# A minibinder against a Leptolyngbya DUF7683 protein

The target is a DUF7683 domain-containing protein from an unclassified Leptolyngbya.

Target sequence: MTDPIKVQTRSTSSPDSHSIIRVLRWYEKNGDRLVGETVLNTIELPDLQRLFQEAADNLMVDSYPVSVAQVEPLQRAIPEVIDLSAYDYYVGCDAI

Starting binder: QKLTMKLLMLIFLNELIVILRKNLGNMTESDRKFLKAVKKAVKEIKKDGEAAEKFYEENKDKIEEIGEKFPDARRAYERFLRQYERLRQ

Backbone model:
Amino acid sequence: MTDPIKVQTRSTSSPDSHSIIRVLRWYEKNGDRLVGETVLNTIELPDLQRLFQEAADNLMVDSYPVSVAQVEPLQRAIPEVIDLSAYDYYVGCDAI
Amino acid sequence: QKLTMKLLMLIFLNELIVILRKNLGNMTESDRKFLKAVKKAVKEIKKDGEAAEKFYEENKDKIEEIGEKFPDARRAYERFLRQYERLRQ
Repeated sequence: MTDPIKVQTRSTSSPDSHSIIRVLRWYEKNGDRLVGETVLNTIELPDLQRLFQEAADNLMVDSYPVSVAQVEPLQRAIPEVIDLSAYDYYVGCDAI
Repeated sequence: QKLTMKLLMLIFLNELIVILRKNLGNMTESDRKFLKAVKKAVKEIKKDGEAAEKFYEENKDKIEEIGEKFPDARRAYERFLRQYERLRQ
């Protein structure tokens, strides 16, 4: 149980690397305004594929509406409270 | 997941679809036709990533117009432009 985890310390990222990050966005239900956006740091693509019933070769670059079925895993990944009655939520991407 | 022009455009256009659909009541007929063109373009770009730059070049004036009308679209377009410029260098 107490074995130290040895992780390679060399970062693979560089200042010139382009990457895709996964984000949760939420909008007003009765309006057109983006209310918030937060990064899904702890959810990996395979978990998102499973959560949204997508194939393993789908990079999930579409915007995915969040329903009740997706709330619990997403809620564990972010500090903001998800309230589907208050806002429309989408899982999407940003390029960084 | 290495960023390509195909992926960058798909990311932007999918976000734009959400924004435009939430703004249907404030769209002109020209804007509504553009939303349909964007949805079609997403399907085409998924099949042929080289269609991405053609779509942008042919439609960038309309994209800029949309960004002037809808603040969320402008913010999405500005993020796209930043990465587009870096990708072209």

Nothing here was measured: all structures and effects on binding are model predictions.

## Contacts of helices 1 and 4

With the starting binder as the baseline, changing leucine 7 to alanine, glutamine 83 to arginine and leucine 87 to phenylalanine sharply lowers predicted affinity. Leu7 rests on target Ile20, Gln83 lies against target Ala95 and Ile96, and Leu87 has no lasting partner. The variant cannot be placed reliably on the target, and no single change can be blamed.

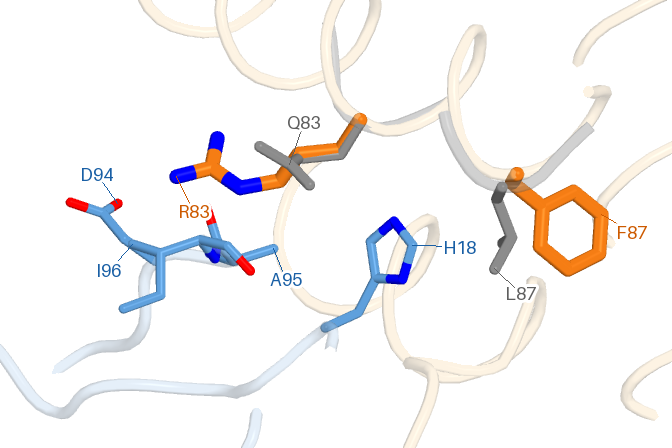
The changes at binder positions 83 and 87, laid onto the earlier pose near target His18, Asp94, Ala95 and Ile96, with old side chains gray, new ones orange and target residues blue. Throughout, dashed lines are the polar contacts of just the one model drawn; some don't hold up in repeat predictions, and the text doesn't count them.

The valine 18 to alanine variant is predicted to perform far worse than the working design, still the starting binder. Val18 sits against target Tyr27 and Tyr90, whereas the variant has no dependable binding mode. Removing two methyl groups probably leaves a gap beside these rings.

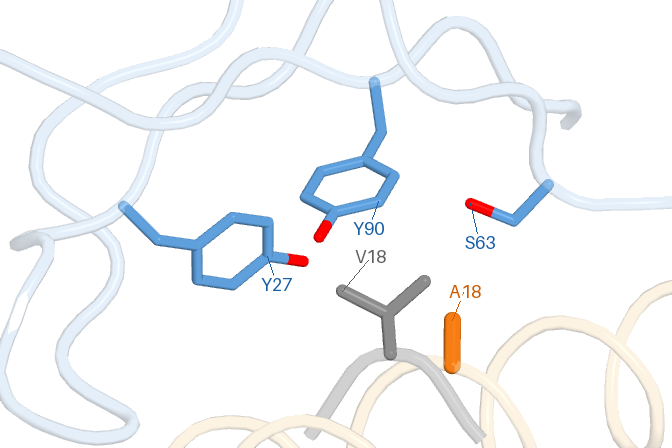
Valine 18 to alanine, with target Tyr27, Ser63 and Tyr90.

Against the working design, the aspartate 72 to tyrosine variant wins on predicted affinity and is carried forward. On helix 4, Asp72 touches target Arg33 and Leu34 and hydrogen-bonds to the latter's backbone. Tyrosine gives up that bond but extends the packing to target Asp32, which also gains contacts with binder Ile19 and Asn23. Binder Leu3 adds a backbone hydrogen bond to target His18. A broad, neutral ring plausibly suits this loop better than a carboxylate near Asp32.

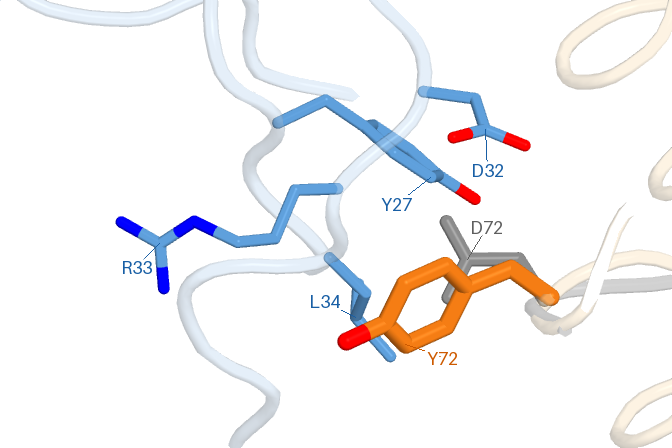
Aspartate 72 to tyrosine, with target Tyr27, Asp32, Arg33 and Leu34.

## Along helix 1

With the new working design as the baseline, changing glutamate 15 to serine lowers predicted affinity. Glu15 lies against target Arg25 and forms a salt bridge with it, while the short, neutral serine only grazes target Ser63. The lost charge pair is the likely cost, although binder Leu3 and Leu7 also lose contacts.

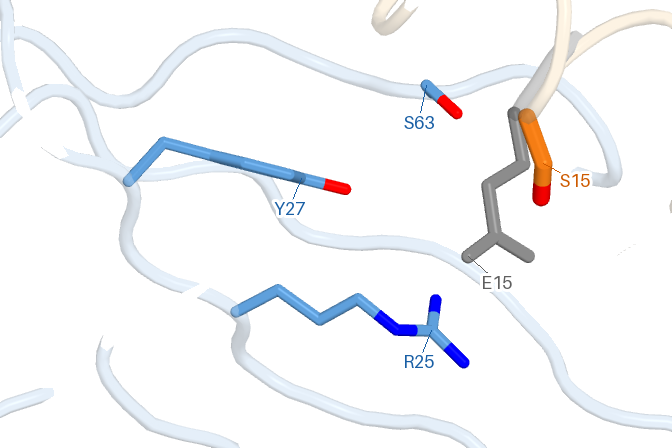
Glutamate 15 to serine, with target Arg25, Tyr27 and Ser63.

A variant combining leucine 3 to glutamine, isoleucine 19 to methionine and lysine 22 to isoleucine is expected to perform far worse than the working design. Position 3 lets go of target His18 and Ala95, and position 19 leaves target Asp32. Lys22 pairs with target Asp88 and hydrogen-bonds to the backbone of target Glu28; isoleucine can do neither and keeps only the contact with target Tyr27. Any of these losses may contribute.

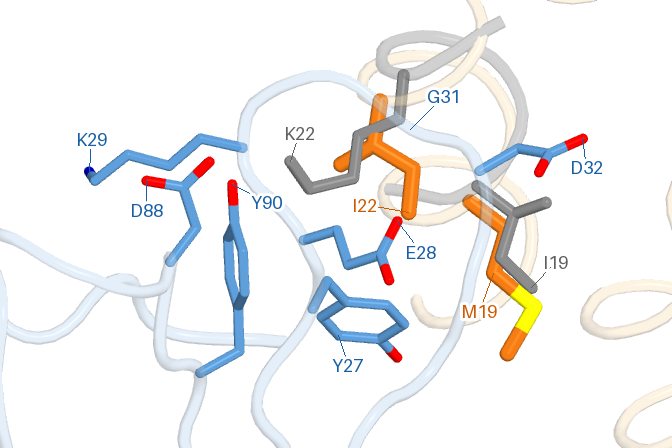
Lysine 22 to isoleucine and isoleucine 19 to methionine, with target Tyr27, Glu28, Asp32, Asp88 and their neighbors.

Against the working design, the isoleucine 11 to aspartate variant loses heavily on predicted affinity. Ile11 nestles among target Ile20, Val61 and Cys93, and with aspartate no convincing complex emerges. A carboxylate is probably too costly to strip of water on this nonpolar patch, especially with target Asp94 nearby.

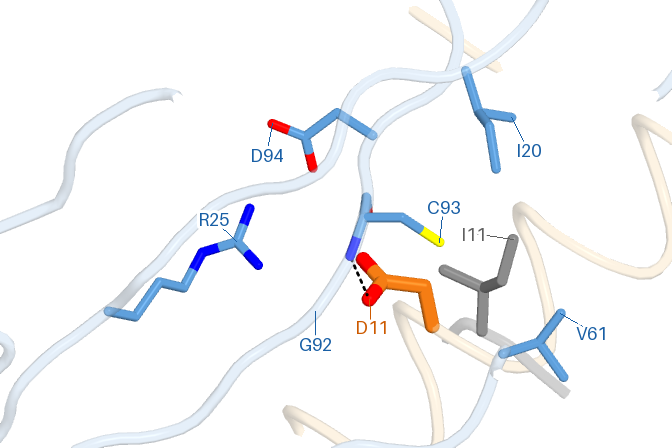
Isoleucine 11 to aspartate, with target Ile20, Val61, Cys93, Asp94 and their neighbors.

## The polar rim

Changing asparagine 26 to lysine keeps predicted affinity near baseline, and the working design stays as it is. Neither side chain in this binder loop makes sustained contact with the target. Binder Arg75 slips off target Leu34, apparently at little cost.

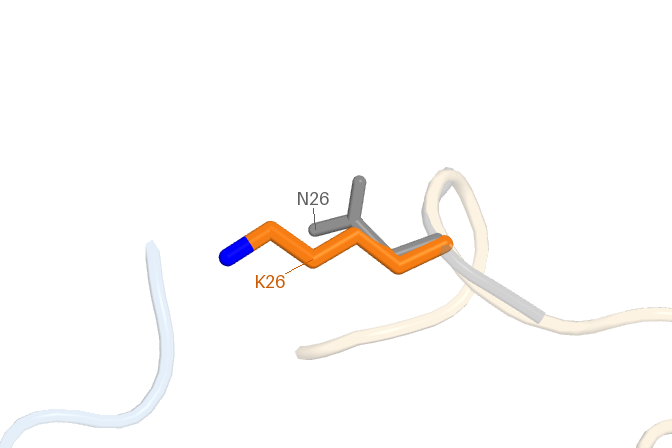
Asparagine 26 to lysine, with no target residue close enough to draw.

The variant with leucine 10 to methionine, lysine 46 to glutamate and arginine 75 to histidine is predicted to perform worse than the working design. Methionine preserves the contact with target Val61, but two salt bridges disappear: binder Lys46 with target Asp62, and binder Arg75 with target Glu37. Neither replacement finds a partner. Losing positive charge opposite these acids is a plausible explanation, though the changes are not separated.

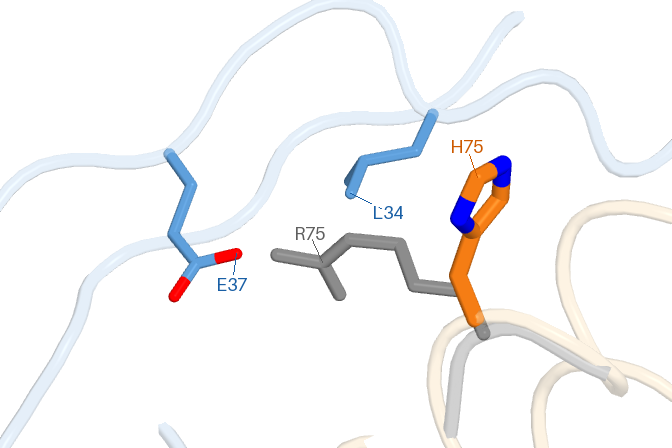
Arginine 75 to histidine, with target Leu34 and Glu37.

Changing lysine 22 to methionine, asparagine 23 to aspartate and lysine 46 to isoleucine loses badly to the working design on predicted affinity. The lysines pair with target Asp88 and Asp62, and Asn23 hydrogen-bonds to target Asp32. The variant settles into no reliable position, perhaps because it removes both charge pairs while setting one acid opposite another.

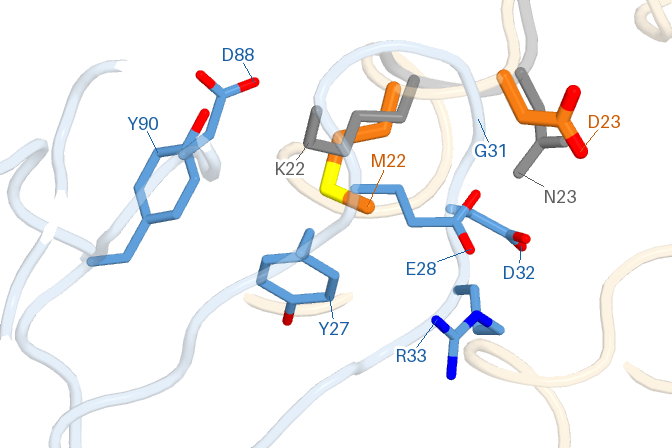
Lysine 22 to methionine and asparagine 23 to aspartate, laid onto the earlier pose near target Tyr27, Glu28, Asp32 and Asp88.

## The target's strand surface

With the working design as the baseline, changing valine 18 to tryptophan greatly lowers predicted affinity. The indole retains valine's partners, target Tyr27 and Tyr90, and reaches target Pro65. However, binder Glu15 no longer packs against target Arg25, and binder Ile19 leaves target Asp32. The bulky ring seems to disturb the seating of helix 1.

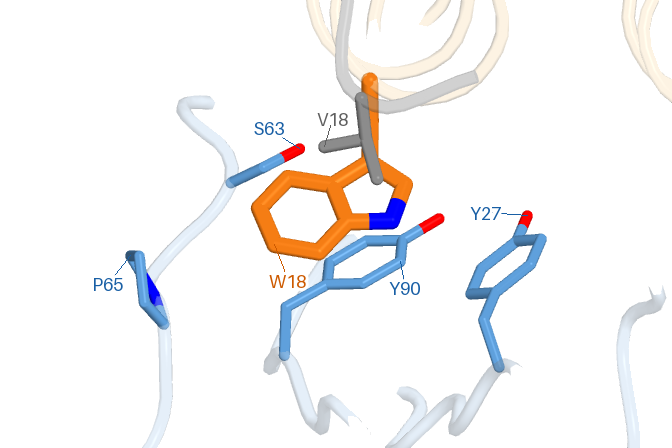
Valine 18 to tryptophan, with target Tyr27, Ser63, Pro65 and Tyr90.

The variant with glutamine 1 to proline, isoleucine 11 to phenylalanine and arginine 79 to lysine is predicted to perform better, and becomes the working design. Phe11 keeps target Ile20, Val61 and Cys93 and adds target Asp94 and Ala95. Pro1 holds target Ile20 but drops target Leu59, while Lys79 keeps the salt bridge to target Asp94 and loses that to target Glu37. Fuller coverage by the phenyl ring is an attractive explanation, but the gain belongs to the set.

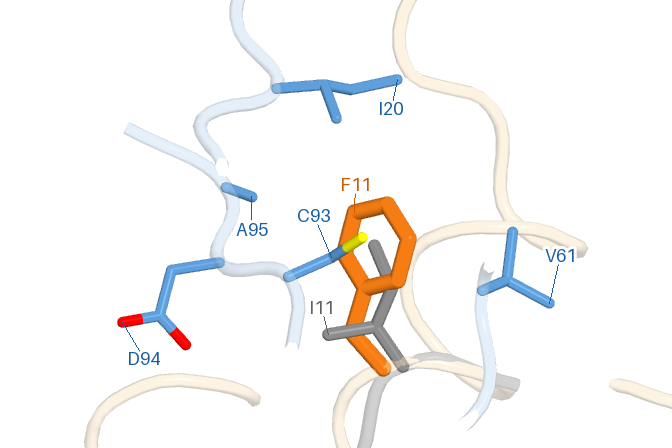
Isoleucine 11 to phenylalanine, with target Ile20, Val61, Cys93, Asp94 and Ala95.

Against this working design, a variant with glutamate 15 to tyrosine, isoleucine 19 to lysine and asparagine 23 to arginine loses by a wide margin on predicted affinity. Glu15 pairs with target Arg25, and Ile19 and Asn23 meet target Asp32. The new complex is too uncertain to interpret, so the loss cannot be traced, but offering positive charges to Asp32 does not rescue the combination.

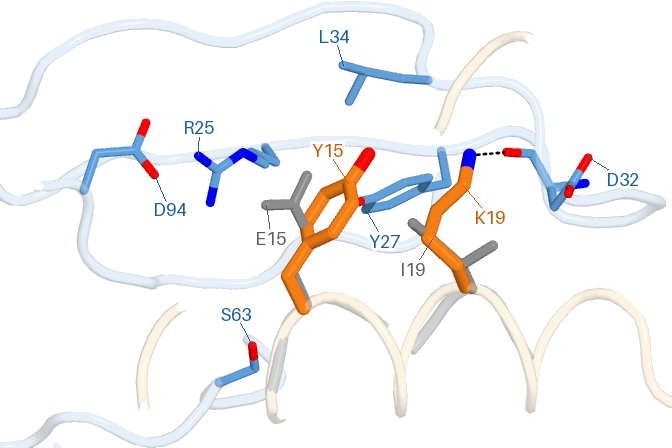
Glutamate 15 to tyrosine and isoleucine 19 to lysine, with target Arg25, Tyr27, Asp32 and their neighbors.

## The loops around the strands

Changing lysine 22 to leucine, asparagine 23 to aspartate and tyrosine 72 to arginine lowers predicted affinity from baseline. All three original residues touch target Asp32, and the variant docks differently. Leu22 now brushes the region around target Ile20 and Val61, Asp23 has no regular partner, and Arg72 meets target Leu59. The contacts around Asp32 may together help set the binder's orientation.

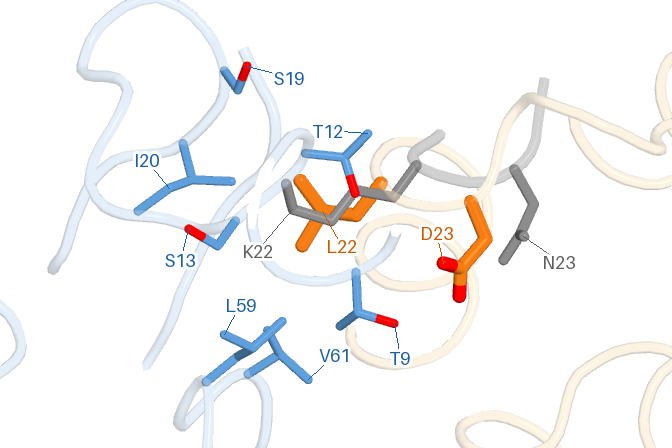
Lysine 22 to leucine and asparagine 23 to aspartate, with the old binder laid onto the new pose near target Ser19, Ile20, Leu59 and Val61.

The variant with phenylalanine 11 to leucine, valine 18 to glutamine and valine 42 to asparagine is expected to perform far worse than the working design. Leu11 no longer reaches target Ile20 or Asp94, and position 42 loses a marginal contact with target Asp62. Gln18 stays against both target tyrosines and adds hydrogen bonds to target Tyr27 and Ser63. These bonds may not repay the burial of an amide and the thinner packing at position 11.

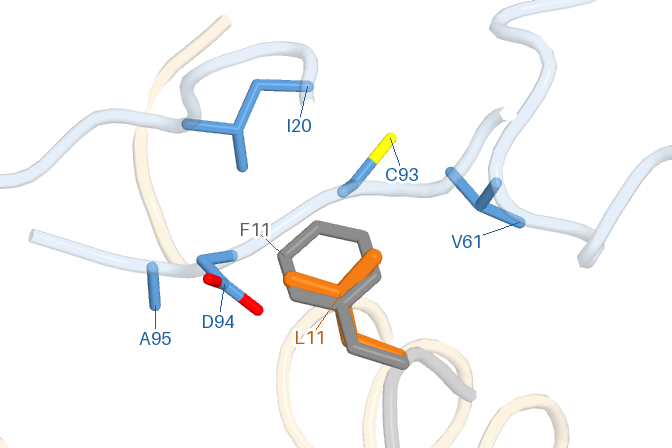
Phenylalanine 11 to leucine, with target Ile20, Val61, Cys93, Asp94 and Ala95.

Against the working design, the valine 18 to methionine variant loses on predicted affinity. Methionine keeps target Tyr90 but trades target Tyr27 for Ser63, and binder Asn14 loses its backbone hydrogen bond to that serine. Alongside the alanine and tryptophan results, this suggests that valine's compact shape matters beyond its hydrophobicity.

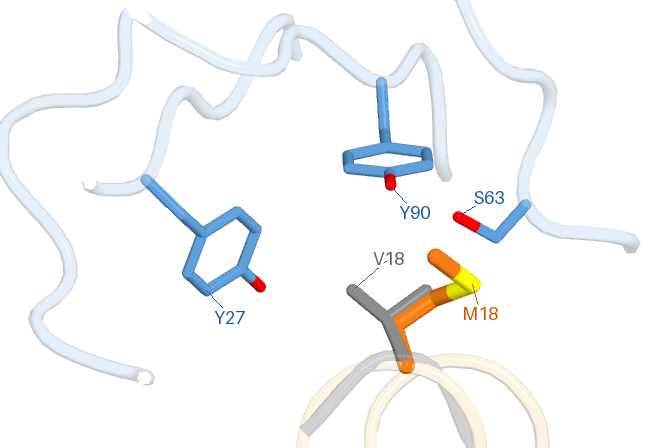
Valine 18 to methionine, with target Tyr27, Ser63 and Tyr90.

Changing proline 1 to alanine leaves predicted affinity about at baseline, and is not carried forward. Pro1 rests on target Ile20, while alanine only skims it and target His18. The proline ring therefore seems dispensable.

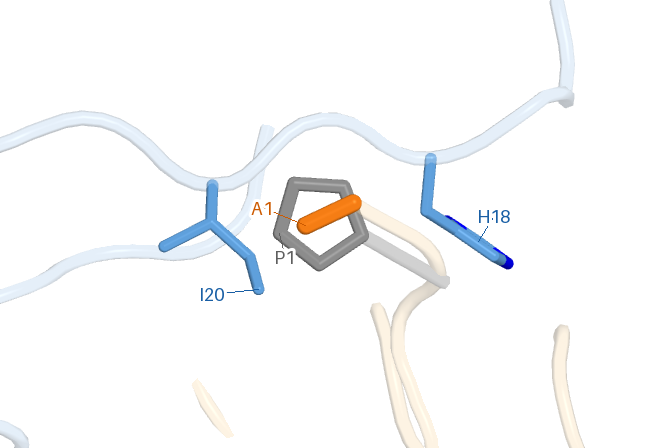
Proline 1 to alanine, with target His18 and Ile20.

## The whole interface

The best design carries glutamine 1 to proline, isoleucine 11 to phenylalanine, aspartate 72 to tyrosine and arginine 79 to lysine. It is predicted to bind far better than the starting binder, with a confidently modelled interface.

Final binder: PKLTMKLLMLFFLNELIVILRKNLGNMTESDRKFLKAVKKAVKEIKKDGEAAEKFYEENKDKIEEIGEKFPYARRAYEKFLRQYERLRQ

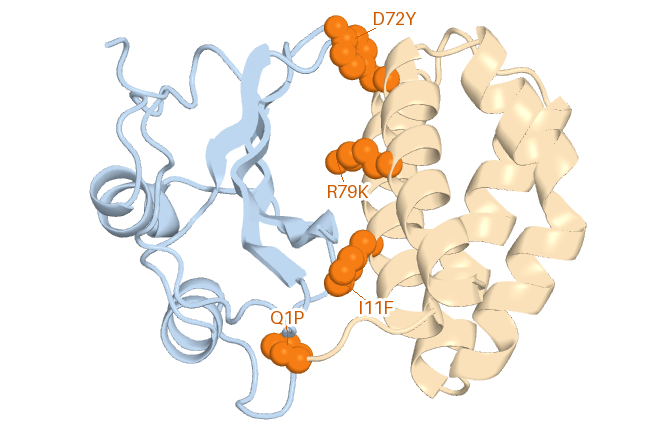
The final complex, with the target pale blue, the binder pale orange and side chains that differ from the start as orange spheres.

The predictions favor a binder anchored through helix 1. Position 11 needs a sizeable nonpolar side chain over target Ile20, Val61 and Cys93, with phenylalanine part of the best combination. Position 18 prefers compact valine against target Tyr27 and Tyr90, and position 15 prefers glutamate opposite target Arg25. On helix 4, tyrosine at position 72 is favored across target Asp32, Arg33 and Leu34.

Evidence for the rim comes from combined changes and is less certain. It supports keeping binder Lys22, Lys46 and Arg75 opposite target Asp88, Asp62 and Glu37, and binder Ile19 and Asn23 against target Asp32. Positions 1 and 26 tolerate the single changes tried. The predictions argue against an acid at position 11, a smaller or larger residue at position 18, and removing the charges that pair with the target.